Biochemist: The target is the fibronectin type-III domain of human fibronectin type III domain-containing protein 5.

Target sequence: APVNVTVRHLKANSAVVSWDVLEDEVVIGFAISQQKKDVRMLRFIQEVNTTTRSCALWDLEEDTEYIVHVQAISIQGQSPASEPVLFKTPRE

Starting minibinder: GGSPLGPPPESKEEVLAAFEELRNSPLNDPREALRLMQRMQYAVNYLSEEEGEELYREAIEKAKSEHARRFARNMLENFRRLYRRVRQ

In silico complex, binder last:
């Protein structure tokens, strides 16, 4: 599973999620899951690129809490999810 | 144009169709696996916990290859984790 998931460049309507990979798995991409805290509606972003270590999040609402996690993708499915990261967008 | 994997599902029926496709595939093509994963991960949005559990268990039981079985098991574990988080 991806590790050291962090949120960077946090703005009212966007953020960047970054992660590290332990190098003992065959990986063809990553899936980033995003949801508002306490809302049962998830969005998934798939990055089909084995060298990618960050993903931009767009169209976030201001002053809103989000939960994200990252999974590695192989032809056998998704890895266990990273530890989730909670963050809150600022007001503009 | 469009996404190489196609758009995310917009209905419960599209999610159900992905489960049917998985039951009929040995899942030898990585593009197929990504496409099915993209759709099936949305089960948490469109299905009840019980309904999703049953569909994943059926996919595991009827898998056409060990590859497809491991995929279905992995996706079931992911589904369970997401439901636990949503309920909190």
């Amino acid at each position: 599973a991806p590790v050291n998931v962090t949120v960077r460049h946090l703005k009212a309507n966007s953020a960047v999620v970054s992660w590290d990979v332990l190098e003992d798995e065959v990986v063809i991409g990553f899936a980033i899951s995003q949801q508002k805290k306490d809302v049962r509606m998830l969005r998934f972003i798939q990055e089909v690129n084995t060298t990618t270590r960050s993903c931009a999040l767009w169209d976030l609402e201001e002053d809103t809490e989000y939960i994200v996690h990252v999974q590695a993708i192989s032809i056998q499915g998704q890895s266990p999810a990273s530890e989730p990261v909670l963050f809150k967008t600022p007001r503009e | 144009g469009g996404s190489p994997l196609g758009p995310p599902p917009e209905s419960k029926e599209e999610v159900l169709a992905a489960f049917e496709e998985l039951r009929n595939s040995p899942l030898n093509d990585p593009r197929e696996a990504l496409r099915l994963m993209q759709r099936m991960q949305y089960a948490v949005n469109y299905l009840s916990e019980e309904e999703g559990e049953e569909l994943y268990r059926e996919a595991i039981e009827k898998a056409k290859s060990e590859h497809a079985r491991r995929f279905a098991r992995n996706m079931l574990e992911n589904f369970r984790r997401l439901y636990r988080r949503v309920r909190q």

Structural biologist: Every structure and binding outcome here is computed, and none is measured.

Biochemist: In the first round, would you expect tyrosine in place of the binder's Gln88 to help it engage the target?

Structural biologist: No, predicted engagement seems unaffected. Gln88, in the loop ending the chain, only grazes the target's Asp38, and tyrosine finds no lasting partner. The parent sequence, meaning the best design so far, stays as it is.

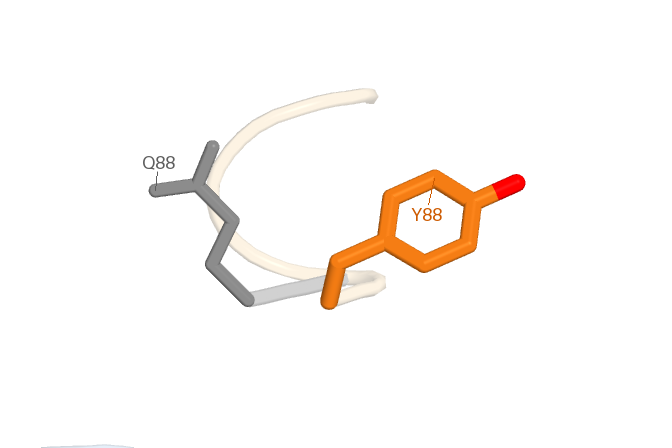
Tyrosine in place of binder Gln88, with the old side chain gray and the new one orange; target residues, blue in the close-ups, are too distant to appear here. In every panel, a dashed line is a polar contact in that particular model; a bond that most other predictions lack is treated as absent in the text.

Biochemist: Would phenylalanine in place of Pro30, together with glutamine in place of Asn45, disrupt binding?

Structural biologist: Yes, predicted binding suffers. Both sit in the binder's helix 2. Pro30 rests against the target's Ile75, while Asn45 touches its Met41 and hydrogen bonds to its Leu42 backbone. The variant has no reliable modelled placement. A bulky ring or a longer amide could spoil the fit, but I can't separate them, and neither is kept.

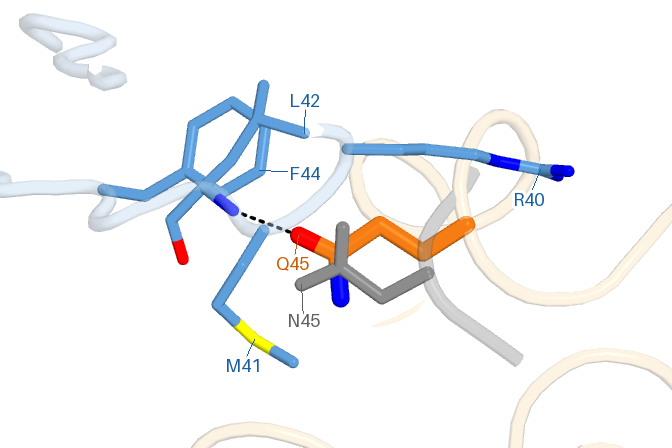
Glutamine in place of binder Asn45, with target Arg40, Met41, Leu42 and Phe44.

Biochemist: Could leucine in place of Val86, in helix 4, boost affinity?

Structural biologist: Yes, the predictions indicate a boost. Valine lies against the target's Arg40 and Leu42. Leucine keeps the Leu42 contact and reaches the target's Gln35, so its longer nonpolar side chain probably fills this spot better. Leu86 joins the parent sequence.

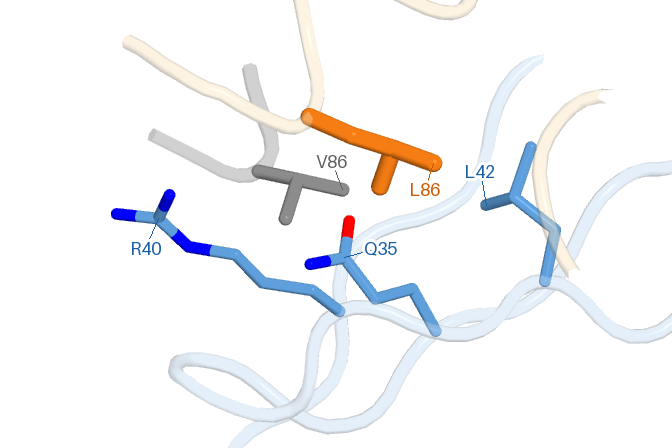
Leucine in place of binder Val86, with target Gln35, Arg40 and Leu42.

Biochemist: Is the variant with methionine in place of Leu82, a turn back along that helix, going to bind worse?

Structural biologist: Yes, worse in the predictions. Leucine nestles against the target's Leu42 and Phe44, whereas methionine keeps Leu42 but trades Phe44 for His69. A compact, branched side chain may suit that hydrophobic pair better than a flexible one. Leu82 stays.

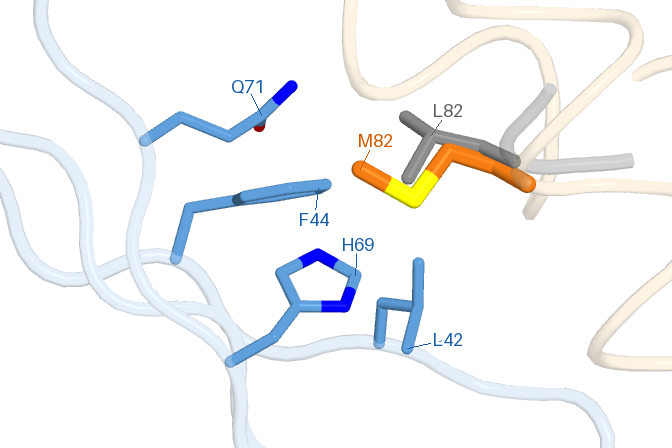
Methionine in place of binder Leu82, with target Leu42, Phe44, His69 and Gln71.

Biochemist: Relative to the parent sequence, would arginine in place of Val44 raise or lower binding?

Structural biologist: It is expected to lower it sharply. This helix 2 valine only brushes the target's Leu42, yet with arginine the complex cannot be modelled with confidence. A long, charged side chain may be hard to accommodate beside that nonpolar residue, though there are no dependable contacts to confirm it. Valine remains.

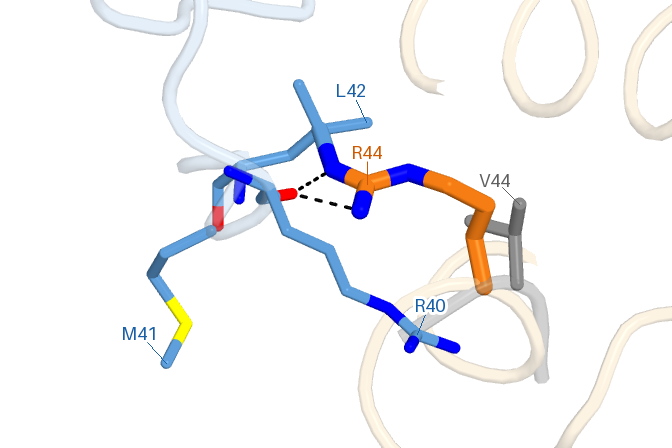
Arginine in place of binder Val44, with target Arg40, Met41 and Leu42.

Biochemist: Would you expect glutamine in place of Met37, with serine in place of Asn78, to help engagement?

Structural biologist: Yes, the predictions say it should help a great deal. Met37, in helix 2, lies against the target's Ile73, Gly77 and Gln78. Glutamine still touches Ile73 and Gln78, and adds hydrogen bonds to the target's Gln46 and Gln78. In helix 4, the smaller serine preserves asparagine's hydrogen bonds to the target's Gln71 and Gln78.

Nearby, binder Pro30, Ala33 and Leu34 gain contacts with target Ile28, Ile75 and Ile73, respectively. Binder Gln41 gives up its hydrogen bond to target Gln78, and binder Tyr42 its bond to the target's Phe44 backbone. An amide plausibly suits these glutamine-rich surroundings, since it can both donate and accept hydrogen bonds, but the credit belongs to the pair. Both enter the parent sequence.

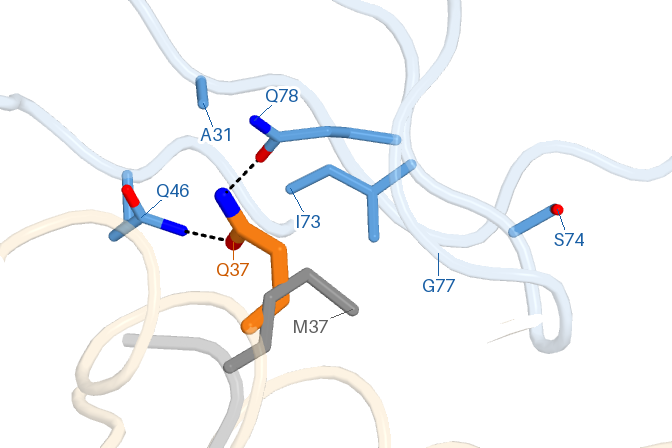
Glutamine in place of binder Met37, with target Ala31, Gln46, Ile73, Ser74, Gly77 and Gln78.

Biochemist: Would tyrosine in place of Leu5, in the binder's opening loop, disrupt binding?

Structural biologist: Yes, modelled binding is badly disrupted. Leucine touches the target's Gln46 and Val48, and tyrosine retains only Val48. Binder Gln37 also loses its hydrogen bond to target Gln78. I suspect the broad, rigid ring fits poorly where leucine tucks in. The parent sequence keeps Leu5.

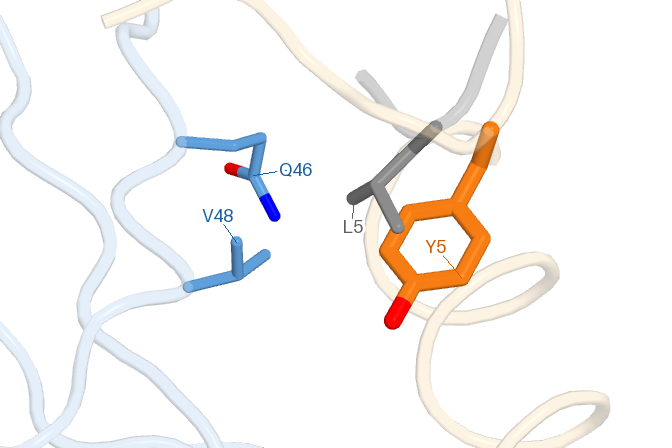
Tyrosine in place of binder Leu5, with target Gln46 and Val48.

Biochemist: Could arginine in place of Gln38, in helix 2, strengthen binding?

Structural biologist: No, it likely weakens predicted binding considerably. Both side chains lean on the target's Gln46, and other contacts shift only modestly, so they don't explain the size of the drop. Extra length and positive charge may be unwelcome here. Gln38 stays.

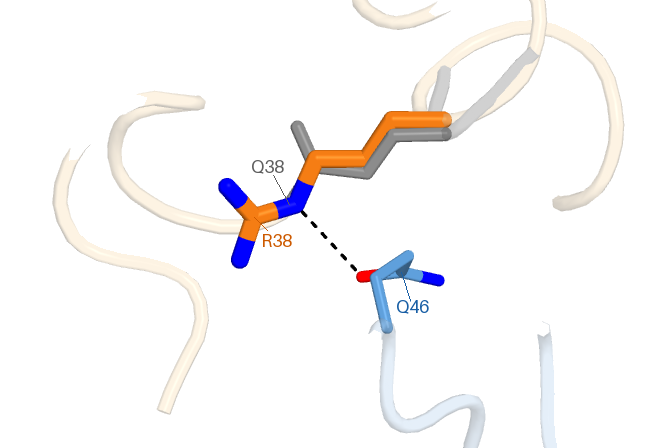
Arginine in place of binder Gln38, with target Gln46.

Biochemist: Is a variant with tyrosine in place of Leu5 and tryptophan in place of Tyr83 going to bind worse?

Structural biologist: Yes, it is predicted to be far worse. Tyr5 now holds neither of leucine's target partners, Gln46 and Val48. In helix 4, Tyr83 lies against and hydrogen bonds to the target's Arg40, which tryptophan only skims. Tyr5 alone is already costly, so this says little about tryptophan. Neither carries forward.

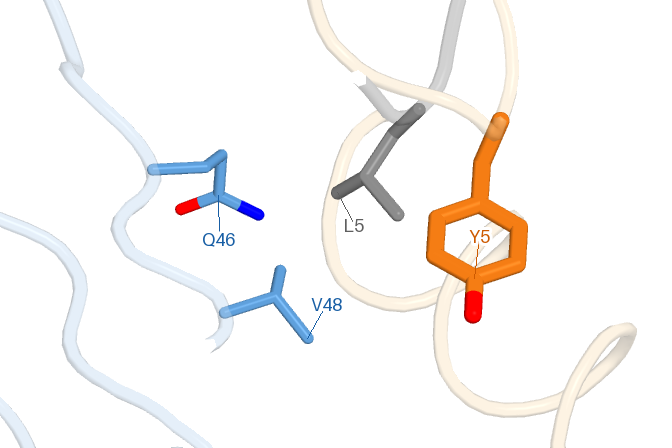
Tyrosine in place of binder Leu5, with target Gln46 and Val48.

Biochemist: Would alanine in place of Asp29, in the loop before helix 2, raise or lower binding?

Structural biologist: Lower it, according to the predictions. Either residue makes only glancing contact with the target's Ile75, but the hydrogen bond to target Gln78 passes from binder Gln37 to binder Gln41. Aspartate often stabilizes the start of a helix, so the effect could be indirect. Asp29 is retained.

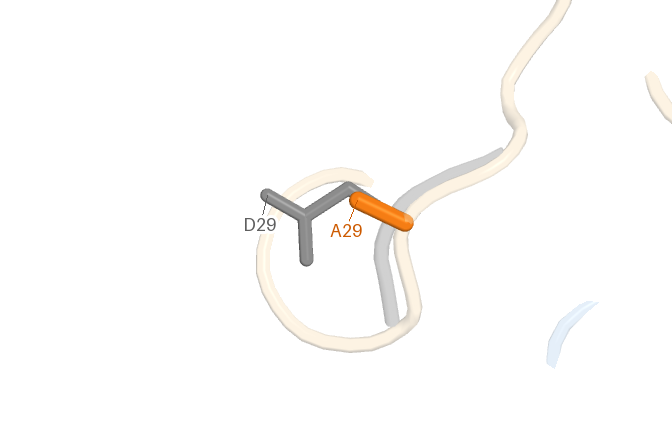
Alanine in place of binder Asp29, with no target residue near enough to be drawn.

Biochemist: Would you expect arginine in place of Gln38, plus tryptophan in place of Tyr83, to help engagement?

Structural biologist: No, it should greatly hinder modelled engagement. Arg38 now hydrogen bonds to the target's Gln46, but binder Gln37 loses its own bond to that residue, and binder Pro30 and Leu34 come away from target Ile28 and Ile73. Trp83 touches the target's Arg40 without tyrosine's hydrogen bond. Arginine may be competing with its neighbor, so a new bond need not be a net gain. The pair is dropped.

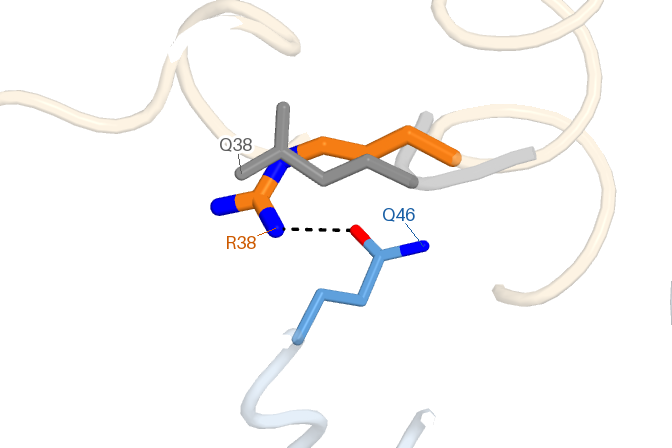
Arginine in place of binder Gln38, with target Gln46.

Biochemist: Would tryptophan in place of Tyr83, on its own, disrupt binding?

Structural biologist: No, predicted binding looks undisturbed. The hydrogen bond to the target's Arg40 disappears, but the ring still lies against that residue, which may be enough. This points to Tyr5 and Arg38 as the main liabilities in the earlier pairings. With no clear gain, the parent sequence keeps Tyr83.

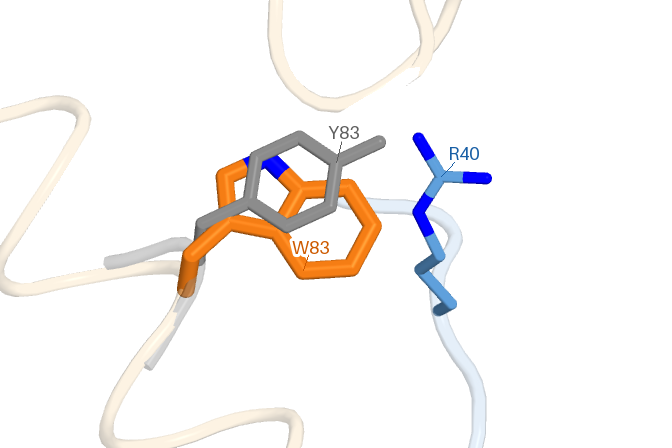
Tryptophan in place of binder Tyr83, with target Arg40.

Biochemist: Could proline in place of Leu27, with asparagine in place of Ser78, boost affinity?

Structural biologist: No, computed binding falls steeply. Loop position 27 hardly reaches the target's Ile75 with either residue. The restored asparagine bonds to target Gln71 and Gln78 just as serine does, while binder Met75 loses touch with target Gly77. Proline might constrain the loop, or asparagine might crowd binder Gln37, but the contacts don't settle it. Neither substitution is adopted.

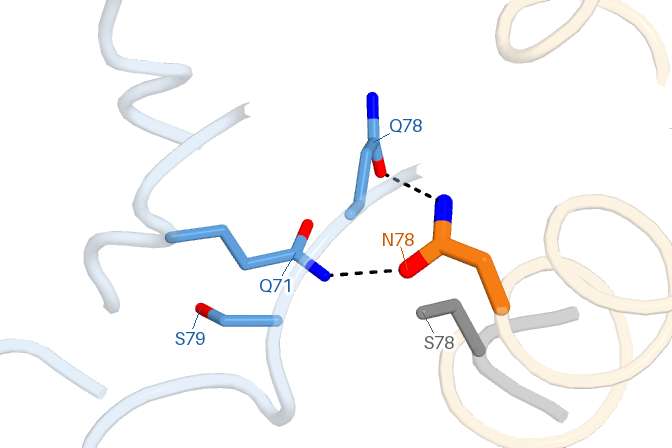
Asparagine in place of binder Ser78, with target Gln71, Gln78 and Ser79.

Biochemist: Is the variant with alanine in place of Gln41, in helix 2, going to bind worse?

Structural biologist: Yes, much worse in the model. Glutamine rests on the target's Phe44 and hydrogen bonds to its Gln46. Alanine still touches Phe44 but has no polar tip to make that bond. Binder Tyr42 regains its bond to the target's Phe44 backbone, apparently without compensating. Gln41 stays.

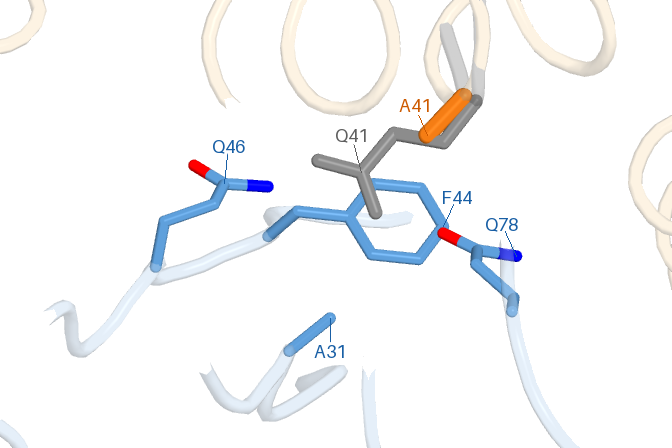
Alanine in place of binder Gln41, with target Ala31, Phe44, Gln46 and Gln78.

Biochemist: Would tyrosine in place of Leu5, combined with arginine in place of Gln38, raise or lower binding?

Structural biologist: Lower it markedly, the predictions say. Both original residues touch the target's Gln46, whereas Tyr5 reaches only its Val48 and Arg38 scarcely meets Gln46. Binder Ser78 also loses its hydrogen bond to target Gln78. Neither substitution rescues the other, and the parent sequence stands.

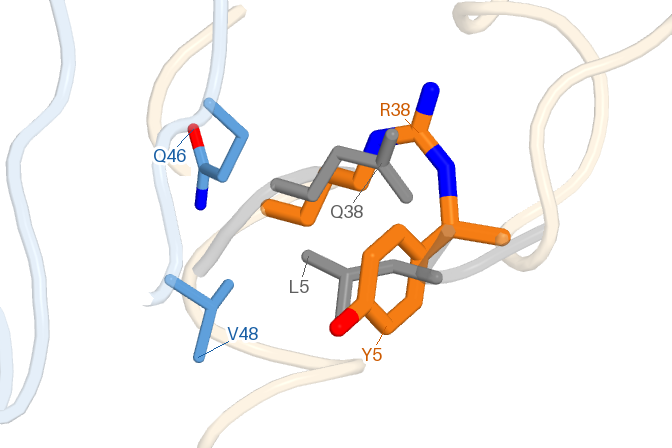
Tyrosine in place of binder Leu5 and arginine in place of binder Gln38, with target Gln46 and Val48.

Biochemist: Would you expect glycine in place of Gln41, with histidine in place of Phe71, to help engagement?

Structural biologist: No, predicted engagement is far poorer, and no trustworthy arrangement emerges. Glycine removes the side chain that meets target Phe44 and Gln46, and may loosen helix 2. In helix 4, histidine offers a smaller, more polar ring where Phe71 covers target Gln76 and Gly77. The alanine result makes position 41 a suspect, but histidine's share is unknown. Neither is kept.

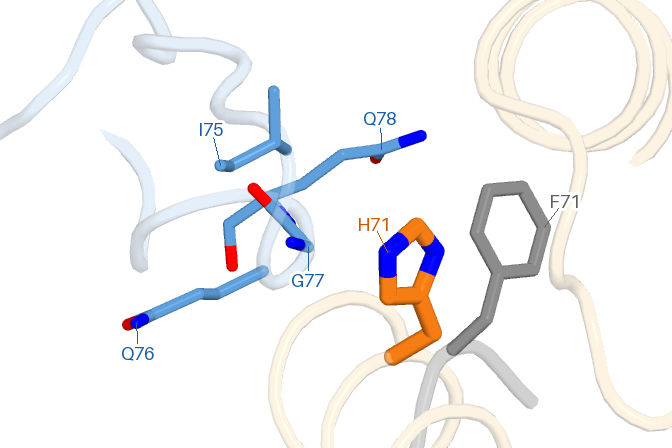
Histidine in place of binder Phe71, with target Ile75, Gln76, Gly77 and Gln78.

Biochemist: Which design comes out best overall?

Structural biologist: The one from round six, carrying Gln37, Ser78 and Leu86. It is predicted to bind far better than the starting design, with a confidently modelled interface.

Final sequence: GGSPLGPPPESKEEVLAAFEELRNSPLNDPREALRLQQRMQYAVNYLSEEEGEELYREAIEKAKSEHARRFARNMLESFRRLYRRLRQ

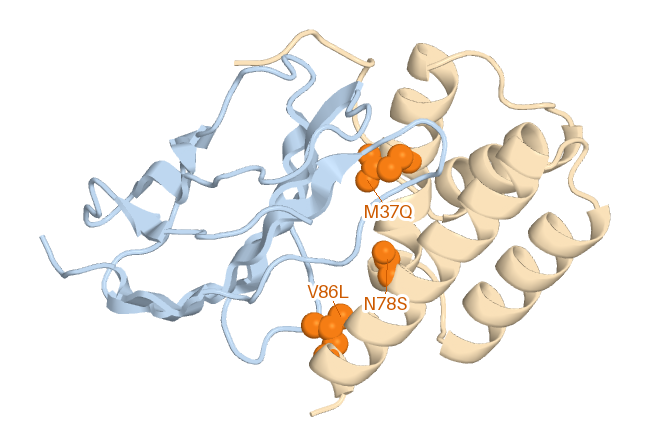
The whole final complex, with the target pale blue, the binder pale orange and the side chains that differ from the start as orange spheres.

Biochemist: What does this target want from a binder?

Structural biologist: The predictions favor neutral hydrogen-bonding side chains facing the target's Gln46, Gln71 and Gln78: glutamines at binder positions 37, 38 and 41 and serine at 78, though Gln37 and Ser78 are supported only as a pair. Around these they favor aliphatic contacts, with binder Leu5 against target Gln46 and Val48, and binder Leu82 and Leu86 against target Leu42. Binder position 83 accepts tyrosine or tryptophan beside target Arg40. Binder Pro30, Leu34, Asn45 and Phe71 also line the interface, but none is varied alone.

On the binder, the predictions argue against arginine at 38 or 44, tyrosine at 5, methionine at 82, and trimming Gln41 or Asp29 to alanine. Even residues that hardly touch the target can matter to modelled binding.